# Side-chain changes in a minibinder against a Pontibacter MORN repeat protein

The starting design is a 94-residue minibinder that lays its second helix across the strands of a MORN repeat protein from Pontibacter and pairs its second strand with one of them. All structures and binding outcomes here are computed, and none comes from an assay.

Target: MKTTYTFFLLLLLALPLPLQAQTKPKNGIWPFRINRFDKEGRHHGRWKLYLSDNKTLLRDGRFKHGQERGKWRYYYPDGSIRKIEYHKPYSKEFLIKFFHDNGELEKQGMARVVETEHVIHYYWFGTWQVYNRAGQLTHTEYYEKGNEMKLELSRK

Starting binder: MAIDKIPVEIPEERVKKRYKEVMRQLFRLAEDAIFLYLAKQGYRDVAGSADQFALMRKEPYKKDGEDYLRVTITPTLEEGIPPIVVEILVKVLK

Modelled complex:
């Protein structure tokens, strides 16, 4: 059974929308303007990315000349924080923190993006710390290319 | 669940000159789609399942005399979650 899901994410980032300049600062005032491009049409500065309803924030963070930099926040549809990614210049690896719906840390660890000519691999690796809803560390998990490696034979 | 196409239009020169940036943003689009779908289906605690591994493939595609790039993203999902495939159909503008 094939499962397909379509939603409109107005991903016009692929379109060169520099036209705008003539657009009044509708996304803020100088120097706090957001959703901008640099002179070469690359995403640059602070960005907020919404669903097609233009109200539900999906994620926000900064680009530097097309590359994610610093903290990138991802949200559940209700506006609560879902995860934060921490990006360094030119690193293929980044820290991820996931949050419970009460705002407490749920899980954290490292992820890597490896790109070949035909494929992009995104996966978790190394040791991940897992926390309960009270913010207490409960256990760790170990990942190798996104597969959890287990020490116990009787369970996952 | 049926496969639906996510339409995206990108100028040819941008694809050629900024290939890595374009591919990365398409991958992020697919991640958004997978997350929102799973959340809508009641898999809100999917933070660890849909984000653990994703494979993105791309291939040329021709329809009605126009050139497209078909990009397919297949996440590895936890047991019990029906398989998901996200397809983005990129119209390359000349």
């Amino acid at each position: 059974m094939k499962t397909t899901y379509t939603f409109f994410l107005l991903l016009l980032l692929a379109l060169p929308l520099p036209l705008q300049a003539q657009t009044k600062p509708k996304n803020g005032i100088w120097p706090f303007r957001i959703n901008r491009f640099d002179k070469e049409g690359r995403h640059h500065g602070r960005w907020k990315l919404y669903l097609s309803d233009n109200k539900t924030l999906l994620r926000d963070g900064r680009f530097k000349h097309g590359q994610e930099r610093g903290k990138w926040r991802y949200y559940y549809p209700d506006g609560s924080i879902r995860k934060i990614e921490y990006h360094k210049p030119y690193s293929k690896e980044f820290l991820i923190k996931f949050f419970h719906d009460n705002g407490e840390l749920e899980k954290q660890g490292m992820a890597r993006v490896v790109e070949t000519e035909h494929v992009i691999h995104y996966y978790w690796f190394g040791t991940w710390q897992v926390y309960n809803r009270a913010g207490q560390l409960t256990h760790t998990e170990y990942y190798e290319k996104g597969n959890e490696m287990k020490l116990e034979l009787s369970r996952k | 669940m049926a496969i639906d196409k996510i339409p995206v239009e990108i100028p040819e020169e941008r694809v050629k000159k900024r290939y890595k940036e374009v591919m990365r943003q398409l991958f992020r689009l697919a991640e958004d789609a997978i997350f929102l779908y799973l959340a809508k289906q009641g898999y809100r605690d999917v933070a660890g399942s849909a984000d653990q591994f994703a494979l993105m493939r791309k291939e040329p595609y021709k329809k009605d005399g126009e050139d497209y790039l078909r990009v397919t993203i297949t996440p590895t999902l936890e047991e019990g979650i029906p398989p998901i495939v996200v397809e983005i159909l990129v119209k390359v503008l000349k």

On helix 2, binder Phe27 rests against target Ile120 and Tyr122, while binder Arg28 and Asp32 form salt bridges. On strand 2, binder Gln52, Ala54 and Met56 make backbone hydrogen bonds with target Trp124, Tyr122 and Ile120. All mutations are in the binder, and each variant is compared with the current lead, initially the starting design.

## 1. Ala2 to Ser

Ala2 lies in a loop with no lasting target contact. The model predicts unaltered binding with serine, and the mutation is not kept. Ser2 also stays clear of the target, which probably leaves its hydroxyl nothing to contribute.

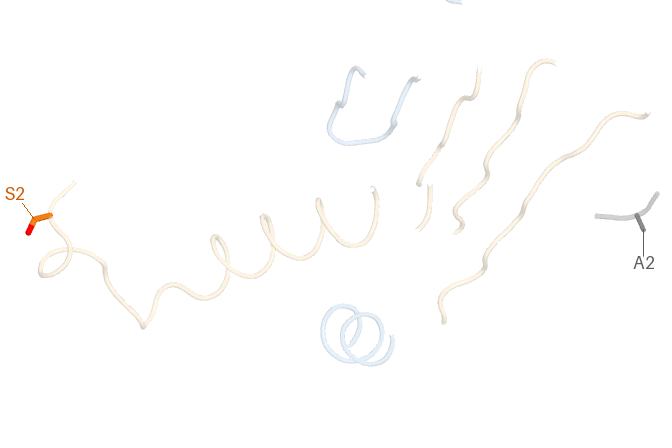
Ala2 to Ser, with the old side chain (gray) overlaid on the new (orange) and no target residue (blue) near enough to draw. Dashes in these pictures mark polar contacts in a single prediction; the text follows the consensus of the predictions, so the two can differ.

## 2. Phe53 to Gly

Phe53, on strand 2, only grazes target Tyr122, Tyr123 and Lys145. The variant's predicted grip is far tighter, and it becomes the current lead. Gly53 still brushes both tyrosines, and binder Arg24 gains a salt bridge to target Glu115. Glycine is usually a poor strand residue, so the gain suggests that the bulky ring hinders seating while offering little contact.

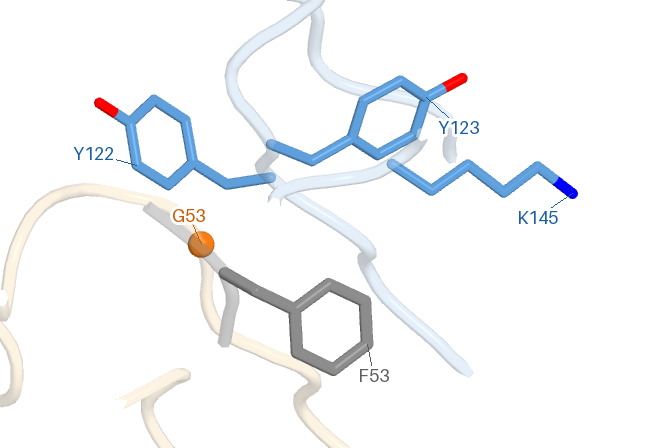
Phe53 to Gly, beside target Tyr122, Tyr123 and Lys145.

## 3. Lys58 to Ala

Lys58, further along strand 2, lies against target His118 and hydrogen-bonds to the backbone of target Glu117. The expected effect is weaker binding, so lysine stays. Ala58 preserves backbone pairing with His118 but loses both side-chain contacts. A methyl group is probably too small to support this end of the strand.

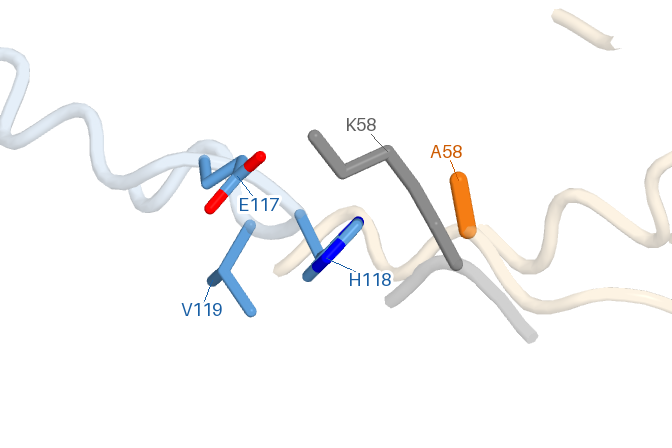
Lys58 to Ala, beside target Glu117, His118 and Val119.

## 4. Arg18 to Asp and Gly53 to Ile

Loop residue Arg18 hydrogen-bonds to the backbone of target Gly41, and Gly53 skims target Tyr122 and Tyr123. The model predicts impaired binding, and neither mutation is kept. Asp18 forms a salt bridge with target Arg42 and Ile53 meets target Gly146, but the binder shifts, parting its Arg24 from target Glu115 and its Phe27 from target Ile120. Renewed bulk at position 53 is a plausible cause, though it is not isolated.

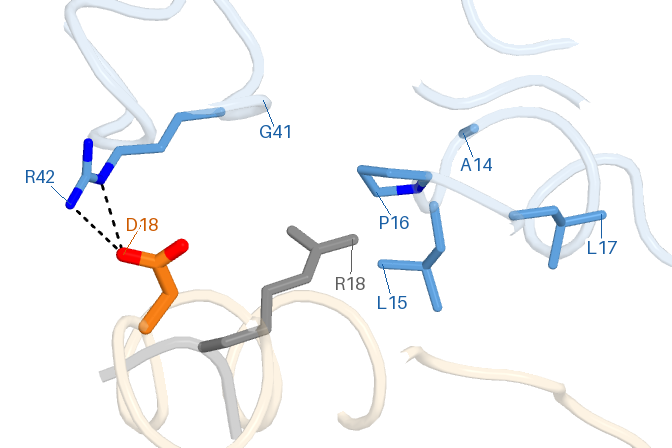
Arg18 to Asp, with nearby target residues including Gly41 and Arg42.

## 5. Met56 to Thr

Met56, on strand 2, engages target Ile120 through both backbone and side chain. The modelled grip is far looser, and methionine stays. Thr56 retains both contacts, but binder Phe27 loses its own with Ile120. The long, flexible methionine may complete a hydrophobic cluster between helix, strand and target that a short, polar threonine cannot sustain.

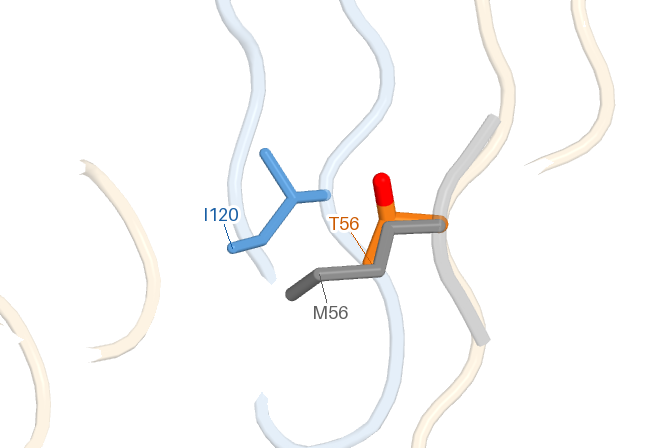
Met56 to Thr, beside target Ile120.

## 6. Arg28 to Lys and Val86 to Trp

Arg28, on helix 2, lies against target Arg59 and forms a salt bridge with target Glu68. Val86, on strand 4, touches target Phe7. Binding is expected to weaken, and the pair is dropped. Lys28 trades its predecessor's contacts for a hydrogen bond to target Tyr74, while Trp86 reaches target Tyr5 as well as Phe7. The pose shifts, perhaps to accommodate the large indole, but the two effects cannot be separated.

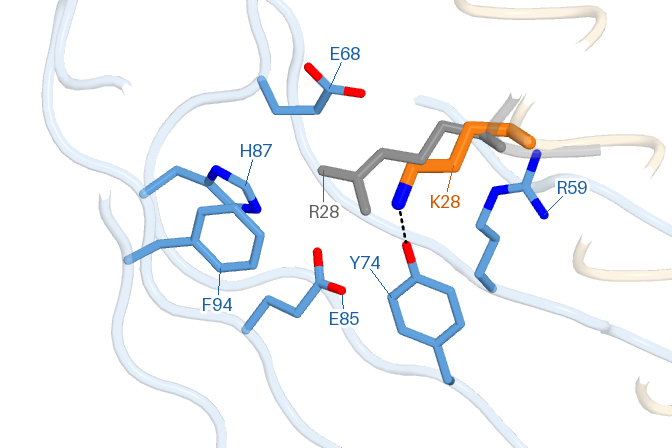
Arg28 to Lys, with target residues including Arg59, Glu68 and Tyr74.

## 7. Gly48 to Phe and Gln52 to Ser

Loop residue Gly48 lightly contacts target Phe98 and Trp124, while Gln52, on strand 2, rests on target Trp124 and Tyr143. The model predicts greatly impaired binding, and the current lead stands. Phe48 presses against target Phe98 and Glu106, and Ser52 keeps the strand pairing and bonds to target Gly146. The binder moves and loses its salt bridge to target Glu115. A ring replacing a flexible glycine may crowd the loop, although either mutation could contribute.

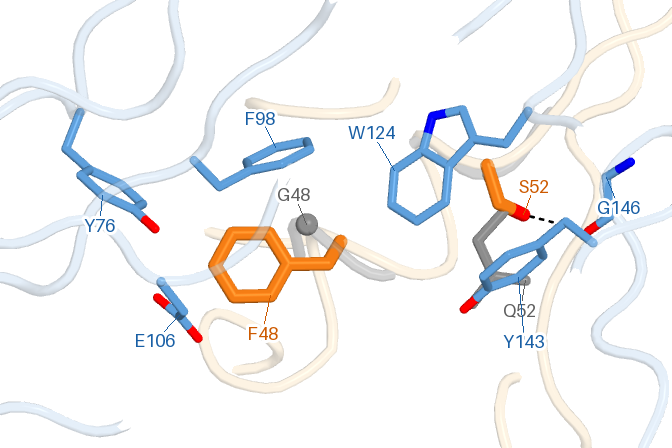
Gly48 to Phe and Gln52 to Ser, with target residues including Phe98, Glu106, Trp124 and Gly146.

## 8. Asp51 to Ile and Lys58 to Val

Loop residue Asp51 forms a salt bridge with target Lys83 and contacts target Phe98, Tyr122 and Trp124. Lys58 engages target Glu117 and His118. The predicted grip is tighter, and both mutations enter the current lead. Ile51 makes only light contact, while Val58 keeps both packing and backbone pairing with His118. In the shifted pose, binder Tyr19 bonds to target Glu117 and binder Gly48 to target Arg82. Removing a charge from aromatic surroundings may help, as may valine's preference for strands.

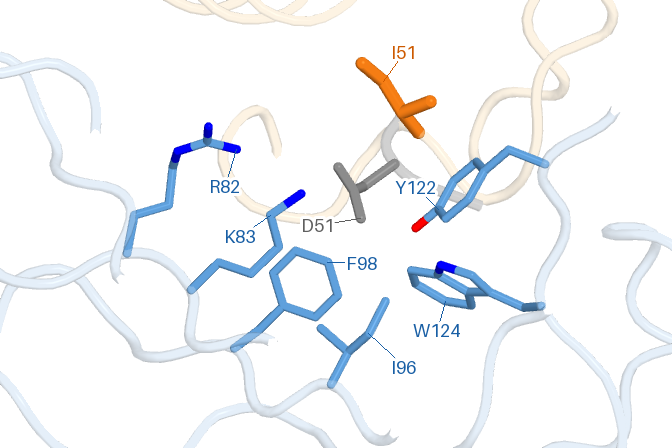
Asp51 to Ile, with target residues including Lys83, Phe98, Tyr122 and Trp124.

## 9. Leu29 to Phe

Leu29, on helix 2, just reaches target Leu11. Binding is expected to be neither stronger nor weaker, and leucine stays. Although the pose shifts, Phe29 finds no stable partner, so its extra surface apparently goes unused.

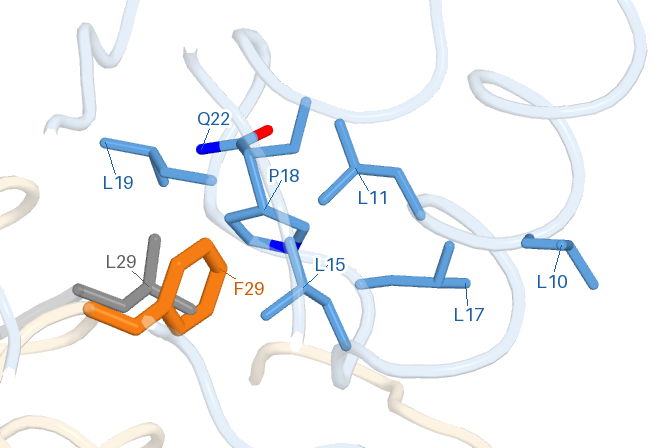
Leu29 to Phe, with target residues including Leu10, Leu11 and Leu15.

## 10. Ala2 to Ser and Leu29 to Phe

Ala2 is free of the target, and Leu29 is marginally in touch with target Leu11. The model predicts essentially unaltered binding, and neither mutation is kept. Ser2 remains free, while Phe29 now meets target Leu9 and Leu10. Because the same ring lacks these contacts in variant 9, this leucine-rich stretch seems an unreliable anchor.

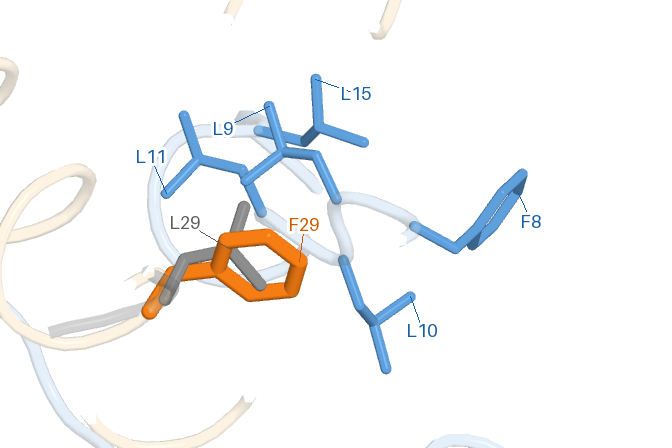
Leu29 to Phe, with target residues including Leu9, Leu10 and Leu11.

## 11. Arg18 to Asn and Glu78 to Arg

Arg18 now bonds to the backbone of target Glu40 and touches target Gly41. Glu78, in another loop, has no persistent partner. The computed grip is tighter, and the variant becomes the current lead. Asn18 keeps the hydrogen bond, and Arg78 forms a salt bridge with target Glu106, despite target Lys107 nearby. As the pose adjusts, binder Lys17 pairs with Glu40. The added salt bridges may explain the gain, but neither mutation can be credited alone.

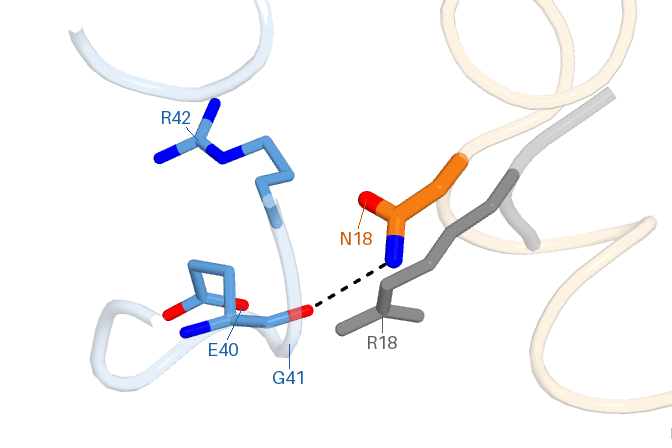
Arg18 to Asn, beside target Glu40, Gly41 and Arg42.

## 12. Glu21 to Asp and Gln52 to Ser

Glu21, on helix 2, contacts target Arg42, His43 and Gly66, and Gln52 contacts target Trp124, Tyr143 and Gly146. Expected binding is about the same, and the pair is not adopted. The shorter residues keep all these partners except Gly66, which probably explains the tolerance. This points toward Phe48 as the liability in variant 7, although the background differs.

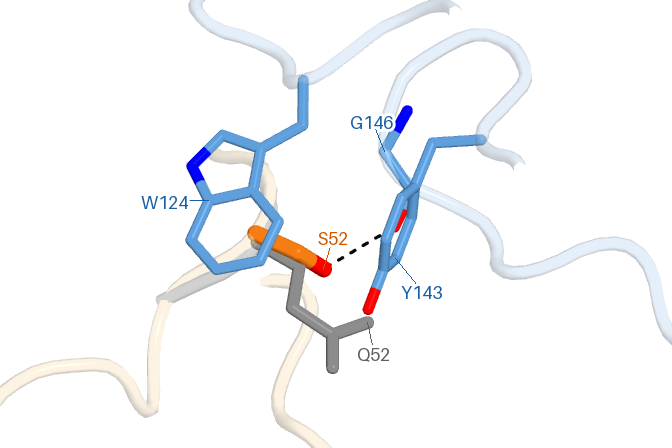
Gln52 to Ser, beside target Trp124, Tyr143 and Gly146.

## 13. Leu29 to Ile and Phe35 to Asp

On helix 2, Leu29 now lacks a regular partner, while Phe35 lies against target Tyr76, Pro77 and Arg82. The model predicts little change in binding, so the current lead stands. Ile29 touches target Leu15, and Asp35 gives up the tyrosine and proline but forms a salt bridge with Arg82. These gains may offset the lost aromatic packing.

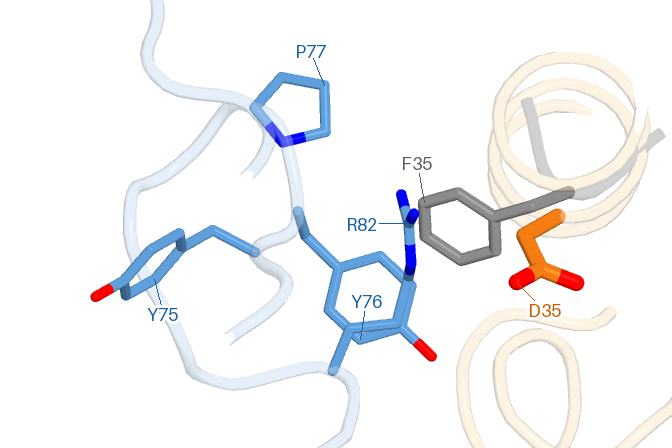
Phe35 to Asp, beside target Tyr75, Tyr76, Pro77 and Arg82.

## 14. Ala39 to Leu

Ala39, on helix 2, makes no sustained target contact. The modelled grip is no tighter or looser, and alanine stays. Leu39 reaches target Pro77, a hydrophobic contact that is probably too peripheral to matter.

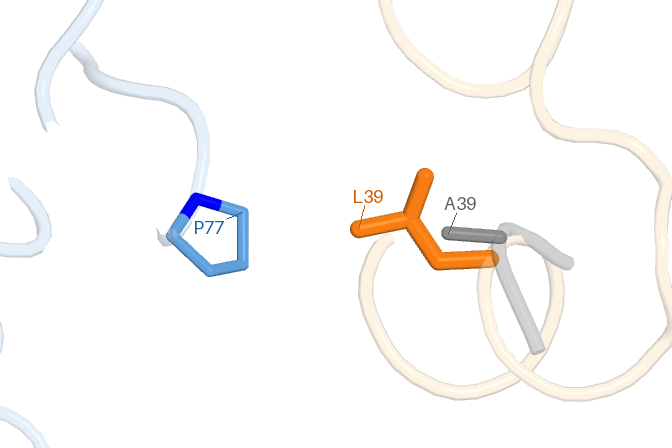
Ala39 to Leu, beside target Pro77.

## 15. Arg14 to Ile

Arg14, on helix 1, brushes target Leu19, Gly41 and His43. Binding is expected to stay much the same, and the mutation is dropped. In a shifted pose, Ile14 only grazes target Pro16, suggesting that neither side chain bears much load.

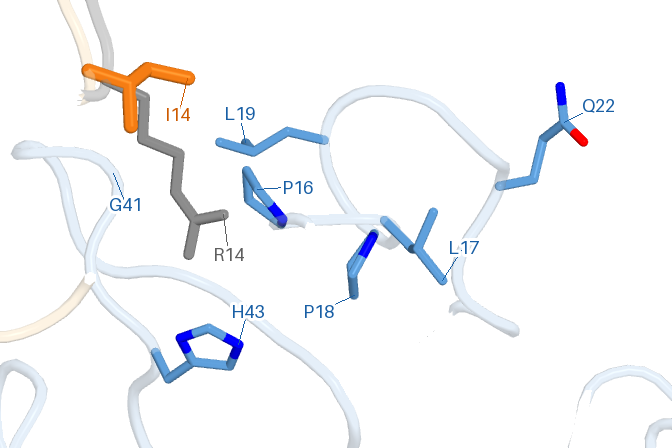
Arg14 to Ile, with target residues including Pro16, Leu19, Gly41 and His43.

## 16. Tyr19 to Trp and Leu55 to Tyr

Tyr19, on helix 2, leans on target Glu117 and bonds to its backbone. Leu55, on strand 2, touches target His121. The model predicts similar binding, and neither mutation is kept. Trp19 retains the hydrogen bond but not the packing, while Tyr55 spans His121 and target Val119. Both seem to fill roughly their predecessors' roles.

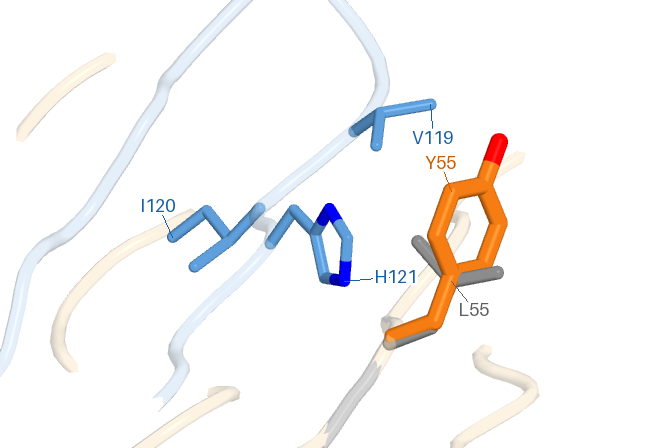
Leu55 to Tyr, beside target Val119, Ile120 and His121.

## 17. Arg28 to Ala

Arg28 now forms salt bridges with target Glu68 and Glu85, bonds to target Tyr74 and sits near target Lys83. The predicted grip is about as tight as before, and the current lead stands. Ala28 loses these interactions and merely skims target Arg59. The contacts alone do not explain this tolerance, though the cost of burying arginine near another positive charge may cancel its benefits.

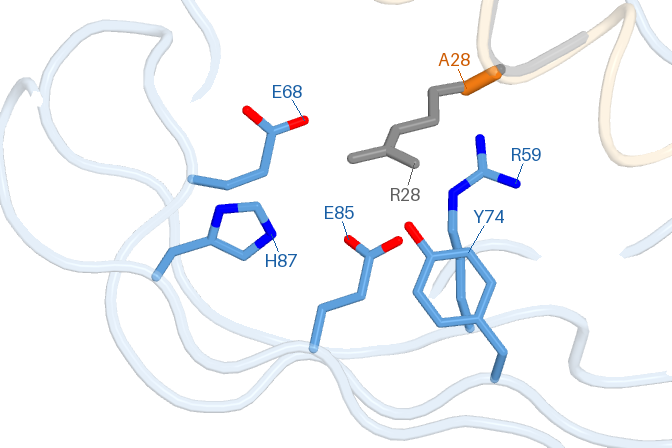
Arg28 to Ala, with target residues including Arg59, Glu68, Tyr74 and Glu85.

## The final design and what the predictions favor

The best design is variant 11, predicted to bind far better than the start. It carries Arg18 to Asn, Asp51 to Ile, Phe53 to Gly, Lys58 to Val and Glu78 to Arg.

Final binder: MAIDKIPVEIPEERVKKNYKEVMRQLFRLAEDAIFLYLAKQGYRDVAGSAIQGALMRVEPYKKDGEDYLRVTITPTLREGIPPIVVEILVKVLK

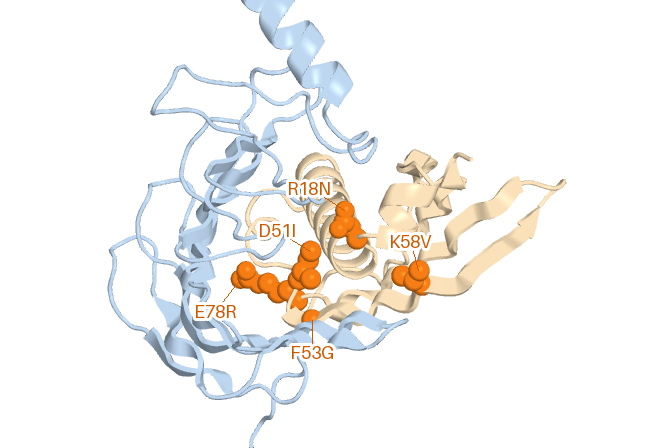
The final complex, with the target pale blue, the binder pale orange and side chains that differ from the start as orange spheres.

The predictions favor a binder strand paired with the target from His118 to Trp124. Along that binder strand they prefer glycine at 53, a long hydrophobic methionine at 56 that joins binder Phe27 on target Ile120, and enough side chain at 58 to lie against target His118. Binder Ile51 with Val58, and Asn18 with a positive Arg78 facing target Glu106, are favored as pairs whose individual contributions remain unresolved.

Binder positions 2, 14, 19, 21, 29, 35, 39, 52 and 55 each tolerate a substitution without predicted gain, and even the salt bridges of binder Arg28 appear dispensable in the final design. The predictions argue against threonine at 56 and alanine at 58, against bulk at 53 and, less certainly, against a large ring at 48.